# Side-chain recognition between a nanobody and a Klebsiella oxidoreductase

The target is an Ldh family oxidoreductase from Klebsiella pneumoniae.

Target sequence, possibly a single domain of the protein: MKVSRETLHQLIANKLNAAGLTHNHADIIADVLVYADARGIHSHGAVRAEYYAERISKGGTNRHPTFSFEKTGPCSGILHADNAAGQVAAKMGMEHAIEIARQNGIAVVGIRRMGHSGAISYFTQQAARAGLIGLSLCQSD

Starting nanobody (VHH), numbered sequentially along the chain: QVQLQESGGGLVQPGGSLRLSCAASGTILSRHTVGWYRQAPGKERELVASIDRKDRTDYAESVEGRFTISRDNVKNTLYLQMNSLKPEDTAMYYCRDDFYGSWGQGTQVTVSS

The predicted pose of the binder on its target:
Amino acid sequence: MKVSRETLHQLIANKLNAAGLTHNHADIIADVLVYADARGIHSHGAVRAEYYAERISKGGTNRHPTFSFEKTGPCSGILHADNAAGQVAAKMGMEHAIEIARQNGIAVVGIRRMGHSGAISYFTQQAARAGLIGLSLCQSD
Amino acid sequence: QVQLQESGGGLVQPGGSLRLSCAASGTILSRHTVGWYRQAPGKERELVASIDRKDRTDYAESVEGRFTISRDNVKNTLYLQMNSLKPEDTAMYYCRDDFYGSWGQGTQVTVSS
Repeated sequence: MKVSRETLHQLIANKLNAAGLTHNHADIIADVLVYADARGIHSHGAVRAEYYAERISKGGTNRHPTFSFEKTGPCSGILHADNAAGQVAAKMGMEHAIEIARQNGIAVVGIRRMGHSGAISYFTQQAARAGLIGLSLCQSD
Repeated sequence: QVQLQESGGGLVQPGGSLRLSCAASGTILSRHTVGWYRQAPGKERELVASIDRKDRTDYAESVEGRFTISRDNVKNTLYLQMNSLKPEDTAMYYCRDDFYGSWGQGTQVTVSS
């Protein structure tokens, strides 16, 4: 079945919001999943929406995380993600890194207590759109 | 430096209303998800209401229909209109910018007869 990217995004976001996420967090996850499908990385695309919705419903993902950012040096910090959806944590972590890099030329941001981030290239493209070179690394279990 | 200043708390009888305000500096509230949290004695802080940069709102089930979050982008101020207050709403209320993770000092709301 073929649907527009906008329709697919809305379907995914609605499903995640119904599972308990805020509108903003649901949109971020939907963005990453649609991005993966648009790039042909279908193992990380919309097929994952049911998996994430189930995790949220069962309490495996914090629906209302309280993020905190701990600056550990002039060019470094740690985002404490409070068991947030990994896509949300990764996007926010990269936003912090971009802000620090604009002031200091380089940034390293670690993220603790995050879920699976999905297609990592989404987040390095986030840096590229800001005129920076991005590198994203994660350890999967 | 992000600074958040809550005001508008106080003592009110059950069924009453209060309007909380949060004046912000060092951040532009319209660019982030911002929200109100509360902490009752002996409990963890919990989200009460949030508003995102597209003006979409999310409410805790316990307050939906009674509380309204809003934002004045000109004054860079976040509001919480609290109607039909119950003793269970007694808590310290905090304003928070989700991106910077900053907390204000809080404003006490006490609902008792």

All structures and outcomes here are computed predictions, untested by experiment.

## 1. F99G

Against the target, the F99G form is predicted to perform far worse than the starting design, which serves as the first reference. In the binder's CDR3, F99 lies against M92, E95 and H96 on a target helix, and its backbone forms a hydrogen bond to H96.

With glycine, the binder cannot be placed reliably on the target. Glycine removes the aromatic surface and also loosens the backbone, so lost packing and a more mobile loop may both contribute. F99 is retained.

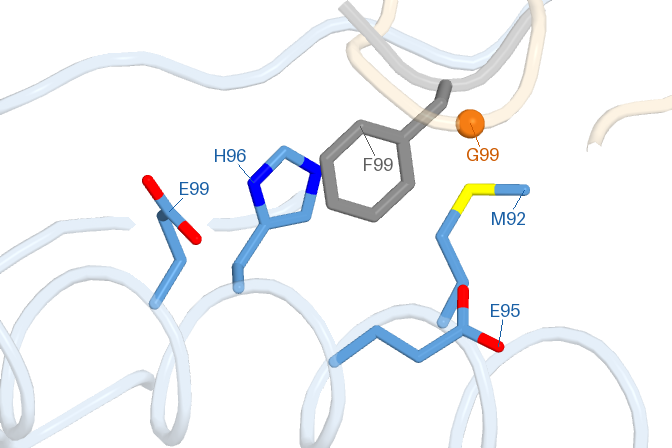
F99G beside target M92, E95, H96 and E99, with the old residue in gray, the new one in orange and the target's residues in blue. Dashes in these pictures mark polar contacts in a single prediction; a bond that most other predictions lack is treated as absent in the text.

## 2. Y100N

Versus the reference, Y100N is predicted to bind better. Y100 in CDR3 rests against target E99 and hydrogen bonds to it, whereas the smaller asparagine has no stable partner on the target. The binder's neighbouring F99 now touches target E99 and gives up its contact with M92.

One interpretation is that removing the bulky tyrosine lets F99 settle more favorably along the helix. A hydrogen bond to a glutamate must also compete with water, so its loss can cost little. This variant becomes the reference.

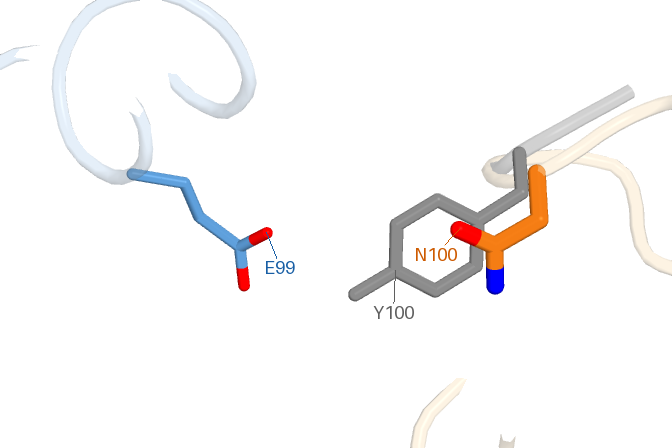
Y100N shown with target E99.

## 3. R96Y

Predicted affinity for the target after R96Y is improved. At this CDR3 position, arginine and tyrosine both lie against target T66 and hydrogen bond to the backbone of target F67. The differences appear elsewhere: binder Y37 now meets T66, binder D98 meets target M92, and binder T33 loses its hydrogen bond to target N24.

Tyrosine may suit this target loop because it offers the same interactions from a stiffer, uncharged side chain, allowing nearby residues to close in. R96Y joins Y100N in the reference.

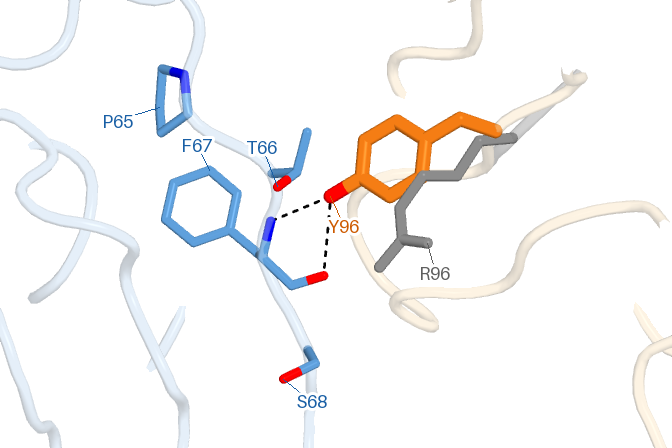
R96Y beside target P65, T66, F67 and S68.

## 4. N100Q

Against the target, the N100Q form is expected to perform on a par with the reference. Glutamine extends the amide by a methylene group, but like asparagine it makes no lasting contact with the target. The two amides appear interchangeable at this CDR3 position, and N100 stays.

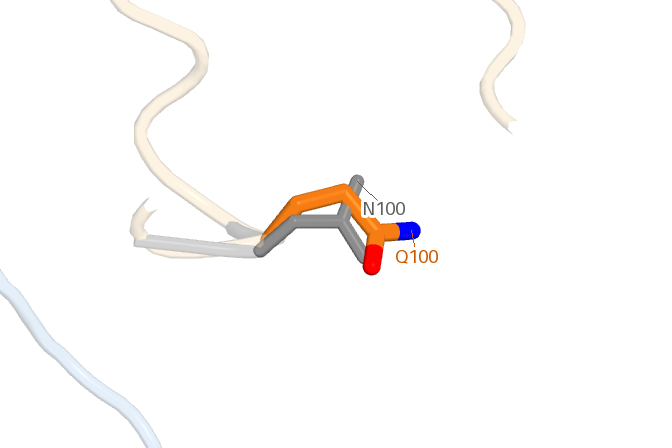
N100Q, with no target residue near enough to be drawn.

## 5. R56K

Versus the reference, R56K is predicted to bind far worse. R56 in CDR2 leans on target H23 and forms a salt bridge with target D27, both helical residues. The lysine variant yields no dependable binding arrangement, so its contacts cannot be assigned.

Lysine preserves the positive charge but lacks the flat guanidinium group, which can lie against a ring while donating hydrogen bonds to a carboxylate. The result suggests that charge alone is insufficient here, and R56 is kept.

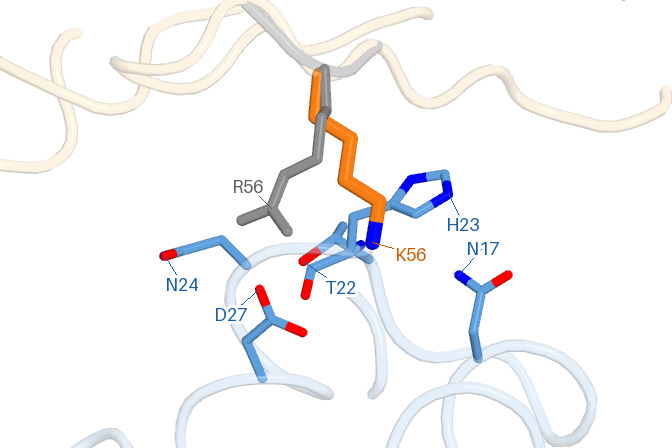
R56K superimposed on the earlier design's pose, with target N17, T22, H23, N24 and D27.

## 6. D52H

Computed affinity for the target after D52H is greatly reduced. In the reference, D52 of CDR2 sits against target N24. With histidine, the position of the binder on the target becomes uncertain.

The imidazole ring may be too large for the space beside N24, or the lost negative charge may have helped organize a loop rich in basic residues. The contacts do not distinguish these possibilities. D52 remains.

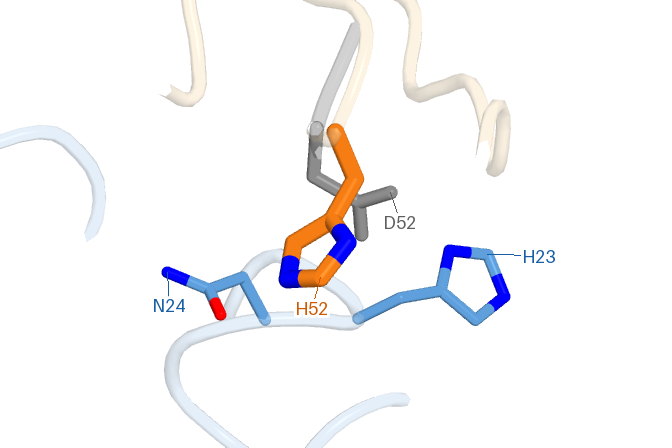
D52H overlaid on the earlier design's pose, with target H23 and N24.

## 7. D98T

Against the target, the D98T form is predicted to perform far worse than the reference. D98 in CDR3 packs against target M92, while threonine only grazes M92 and F67.

Threonine removes the negative charge and branches close to the backbone. Either change could weaken the fit of this part of the loop, and the mutation is not carried forward.

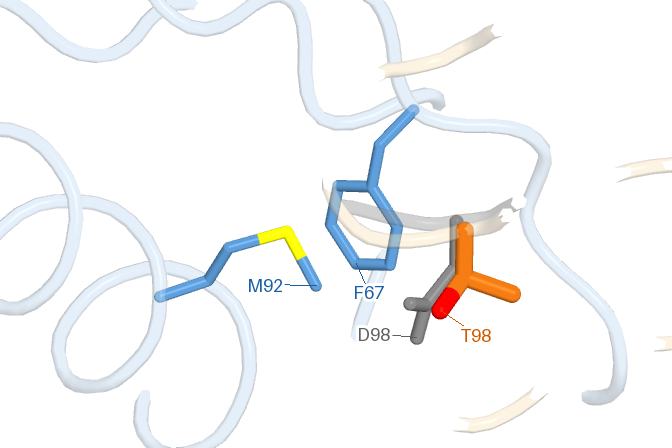
D98T beside target F67 and M92.

## 8. D98E

Versus the reference, D98E is predicted to bind better. Where aspartate contacts only target M92, glutamate lies against both M92 and F67 and forms a hydrogen bond to target H25. Binder F99 also recovers its contact with M92.

The extra methylene group probably carries the carboxylate within reach of the histidine while adding surface for packing. Taken with the threonine result, this suggests a site that favors an acidic group on a longer side chain. The reference now carries R96Y+D98E+Y100N.

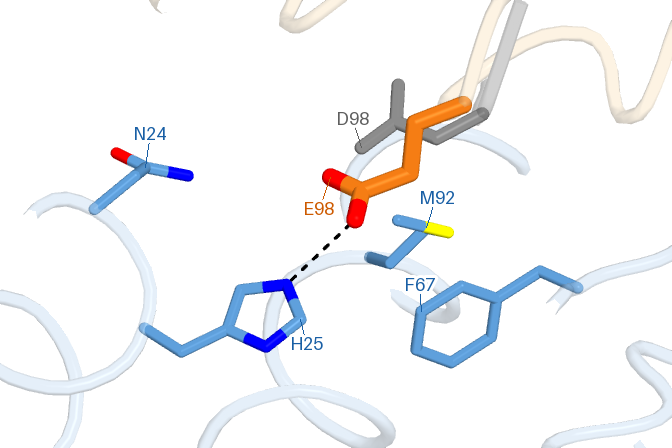
D98E among target N24, H25, F67 and M92.

## 9. S50P

Modelled affinity for the target after S50P is essentially unchanged. S50 in CDR2 only brushes target T22, and the proline ring makes fuller contact with that loop residue.

The added contact brings no clear benefit, perhaps because it is small or is offset by the constraint that proline places on the backbone. The reference keeps S50.

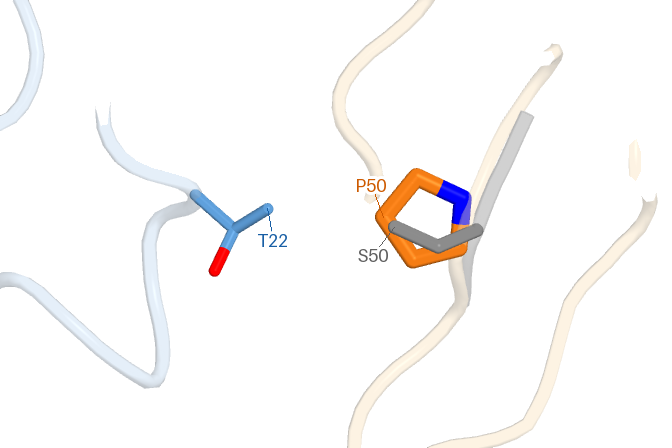
S50P next to target T22.

## 10. F99T

Against the target, the F99T form is expected to perform far worse than the reference. Binder F99 spans target M92, E95, H96 and E99, with a hydrogen bond from its backbone to H96. Threonine retains only a glancing contact with H96.

Elsewhere, binder Y37 gains a hydrogen bond to the backbone of target P65 and binder E98 gains packing against target H25, while binder D52 parts from target N24. The gains evidently do not compensate. As with glycine, the likely problem is that a small residue cannot cover the helix face as the phenyl ring does. F99 stays.

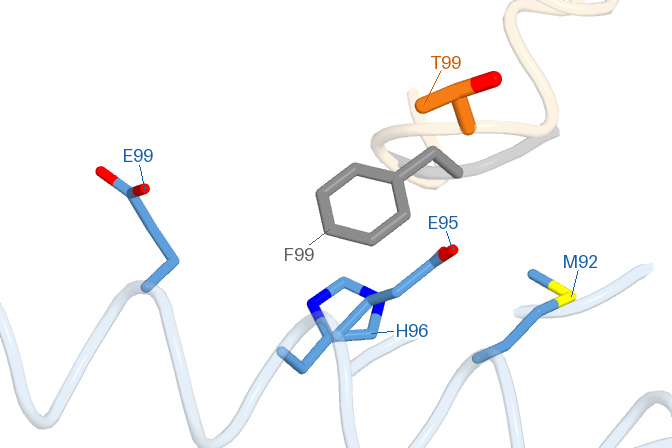
F99T beside target M92, E95, H96 and E99.

## 11. T57H

Versus the reference, T57H is predicted to bind about equally well. Threonine and histidine at this CDR2 position both make only marginal contact with target H23.

Although the flanking binder residues R56 and D58 engage H23 directly, the side chain between them seems to contribute little, which would explain why a change in size and shape is tolerated. T57 is retained.

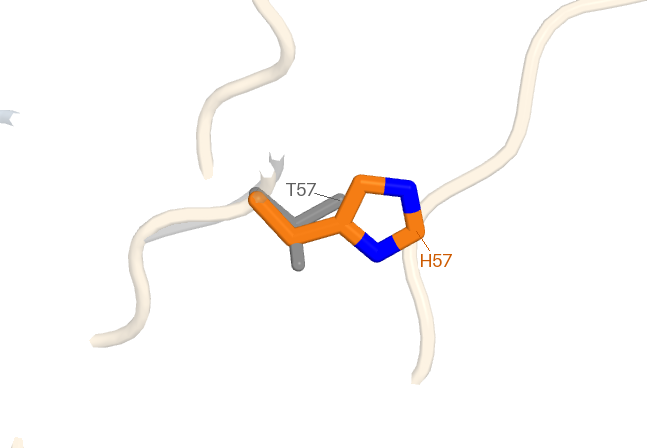
T57H, with no target residue close enough to be shown.

## 12. R56K

Predicted affinity for the target after R56K, now made in the reference containing D98E, is reduced. Lysine reproduces the contacts of arginine, resting on target H23 and pairing with target D27. However, the nearby binder residue K54 loses its own salt bridge to D27.

Arginine may therefore support a geometry in which both basic side chains reach the same carboxylate. The penalty is milder than in variant 5, but both backgrounds favor arginine, and R56 remains.

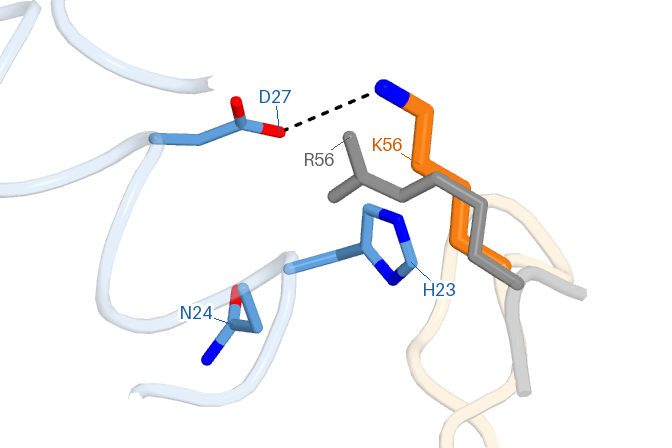
R56K with target H23, N24 and D27.

## 13. S50L

Against the target, the S50L form is computed to perform on a par with the reference. Leucine is much larger and more hydrophobic than serine, yet it too only skims target T22. The extra nonpolar surface apparently finds no pocket to fill, and the mutation is not adopted.

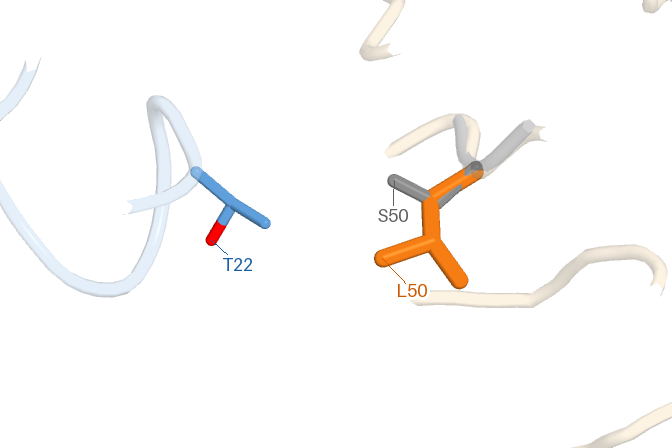
S50L next to target T22.

## 14. S50T

Versus the reference, S50T is expected to bind about equally well. Threonine keeps the hydroxyl group and adds a methyl group, leaving the contact with target T22 as faint as before.

With proline, leucine and threonine all comparable to serine, binder position 50 appears to have little influence on recognition. The reference is unchanged.

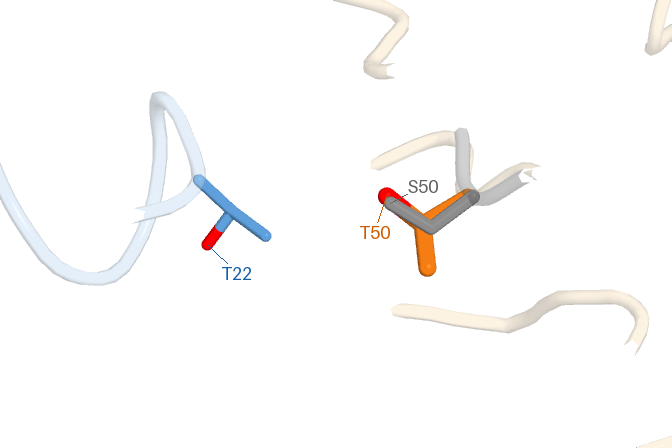
S50T shown with target T22.

## 15. E98M

Predicted affinity for the target after E98M is greatly reduced. Methionine preserves the packing of binder E98 against target F67 and M92 and also lies against target H25, but the hydrogen bond to H25 is lost.

The two side chains have similar reach, so the comparison points to the carboxylate. The hydrogen bond may not be the whole explanation, since aspartate lacks it and still fares far better than threonine. A preference for negative charge, best positioned by glutamate, fits every residue tried here. E98 is kept.

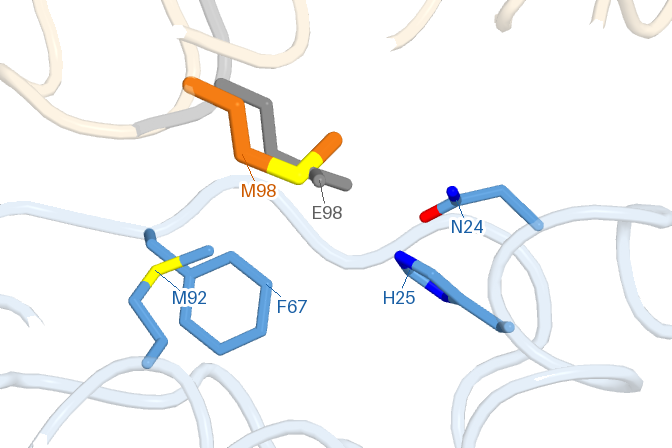
E98M among target N24, H25, F67 and M92.

## The resulting design

The best design is variant 8, which carries R96Y+D98E+Y100N. All of its mutations lie in CDR3. It is predicted to bind far better than the starting nanobody, and its interface is modelled with confidence.

Final sequence: QVQLQESGGGLVQPGGSLRLSCAASGTILSRHTVGWYRQAPGKERELVASIDRKDRTDYAESVEGRFTISRDNVKNTLYLQMNSLKPEDTAMYYCYDEFNGSWGQGTQVTVSS

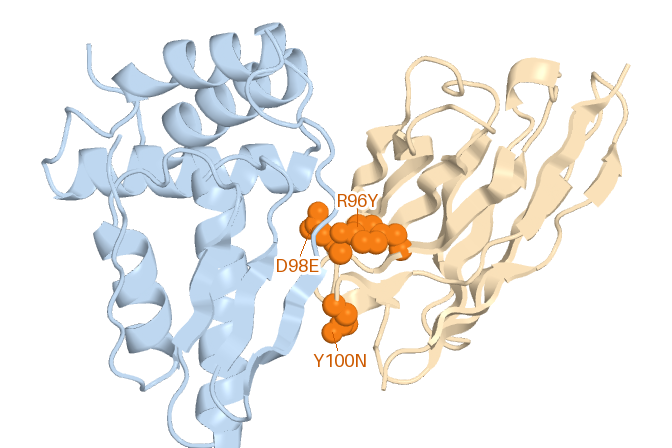
The whole final complex, with the target in pale blue, the binder in pale orange and the side chains of R96Y+D98E+Y100N as orange spheres.

## What the target asks of a binder

In CDR3, the predictions favor phenylalanine at position 99, covering target M92, E95, H96 and E99, and glutamate at 98, reaching target H25 while lying against F67 and M92. They prefer tyrosine to arginine at binder position 96, which meets target T66 and the backbone of F67. At binder position 100, an amide with no stable target contact serves better than tyrosine.

In CDR2, the favored design pairs binder R56 and K54 with target D27, sets binder D52 against target N24, and uses binder D58 to engage target T22 and H23. The framework completes the interface: Y37 and W103 rest on target T66, L47 rests on target H64, and Y37 hydrogen bonds to the H64 backbone. The roles of K54, D58 and these framework residues are inferred from contacts alone, since none is mutated.

The predictions argue against glycine or threonine at binder position 99, neutral replacements at 98, histidine at 52 and lysine at 56. Positions 50 and 57 accept the substitutions tried without a clear gain. Overall, the modelled target favors aromatic packing combined with charged groups of suitable reach and shape.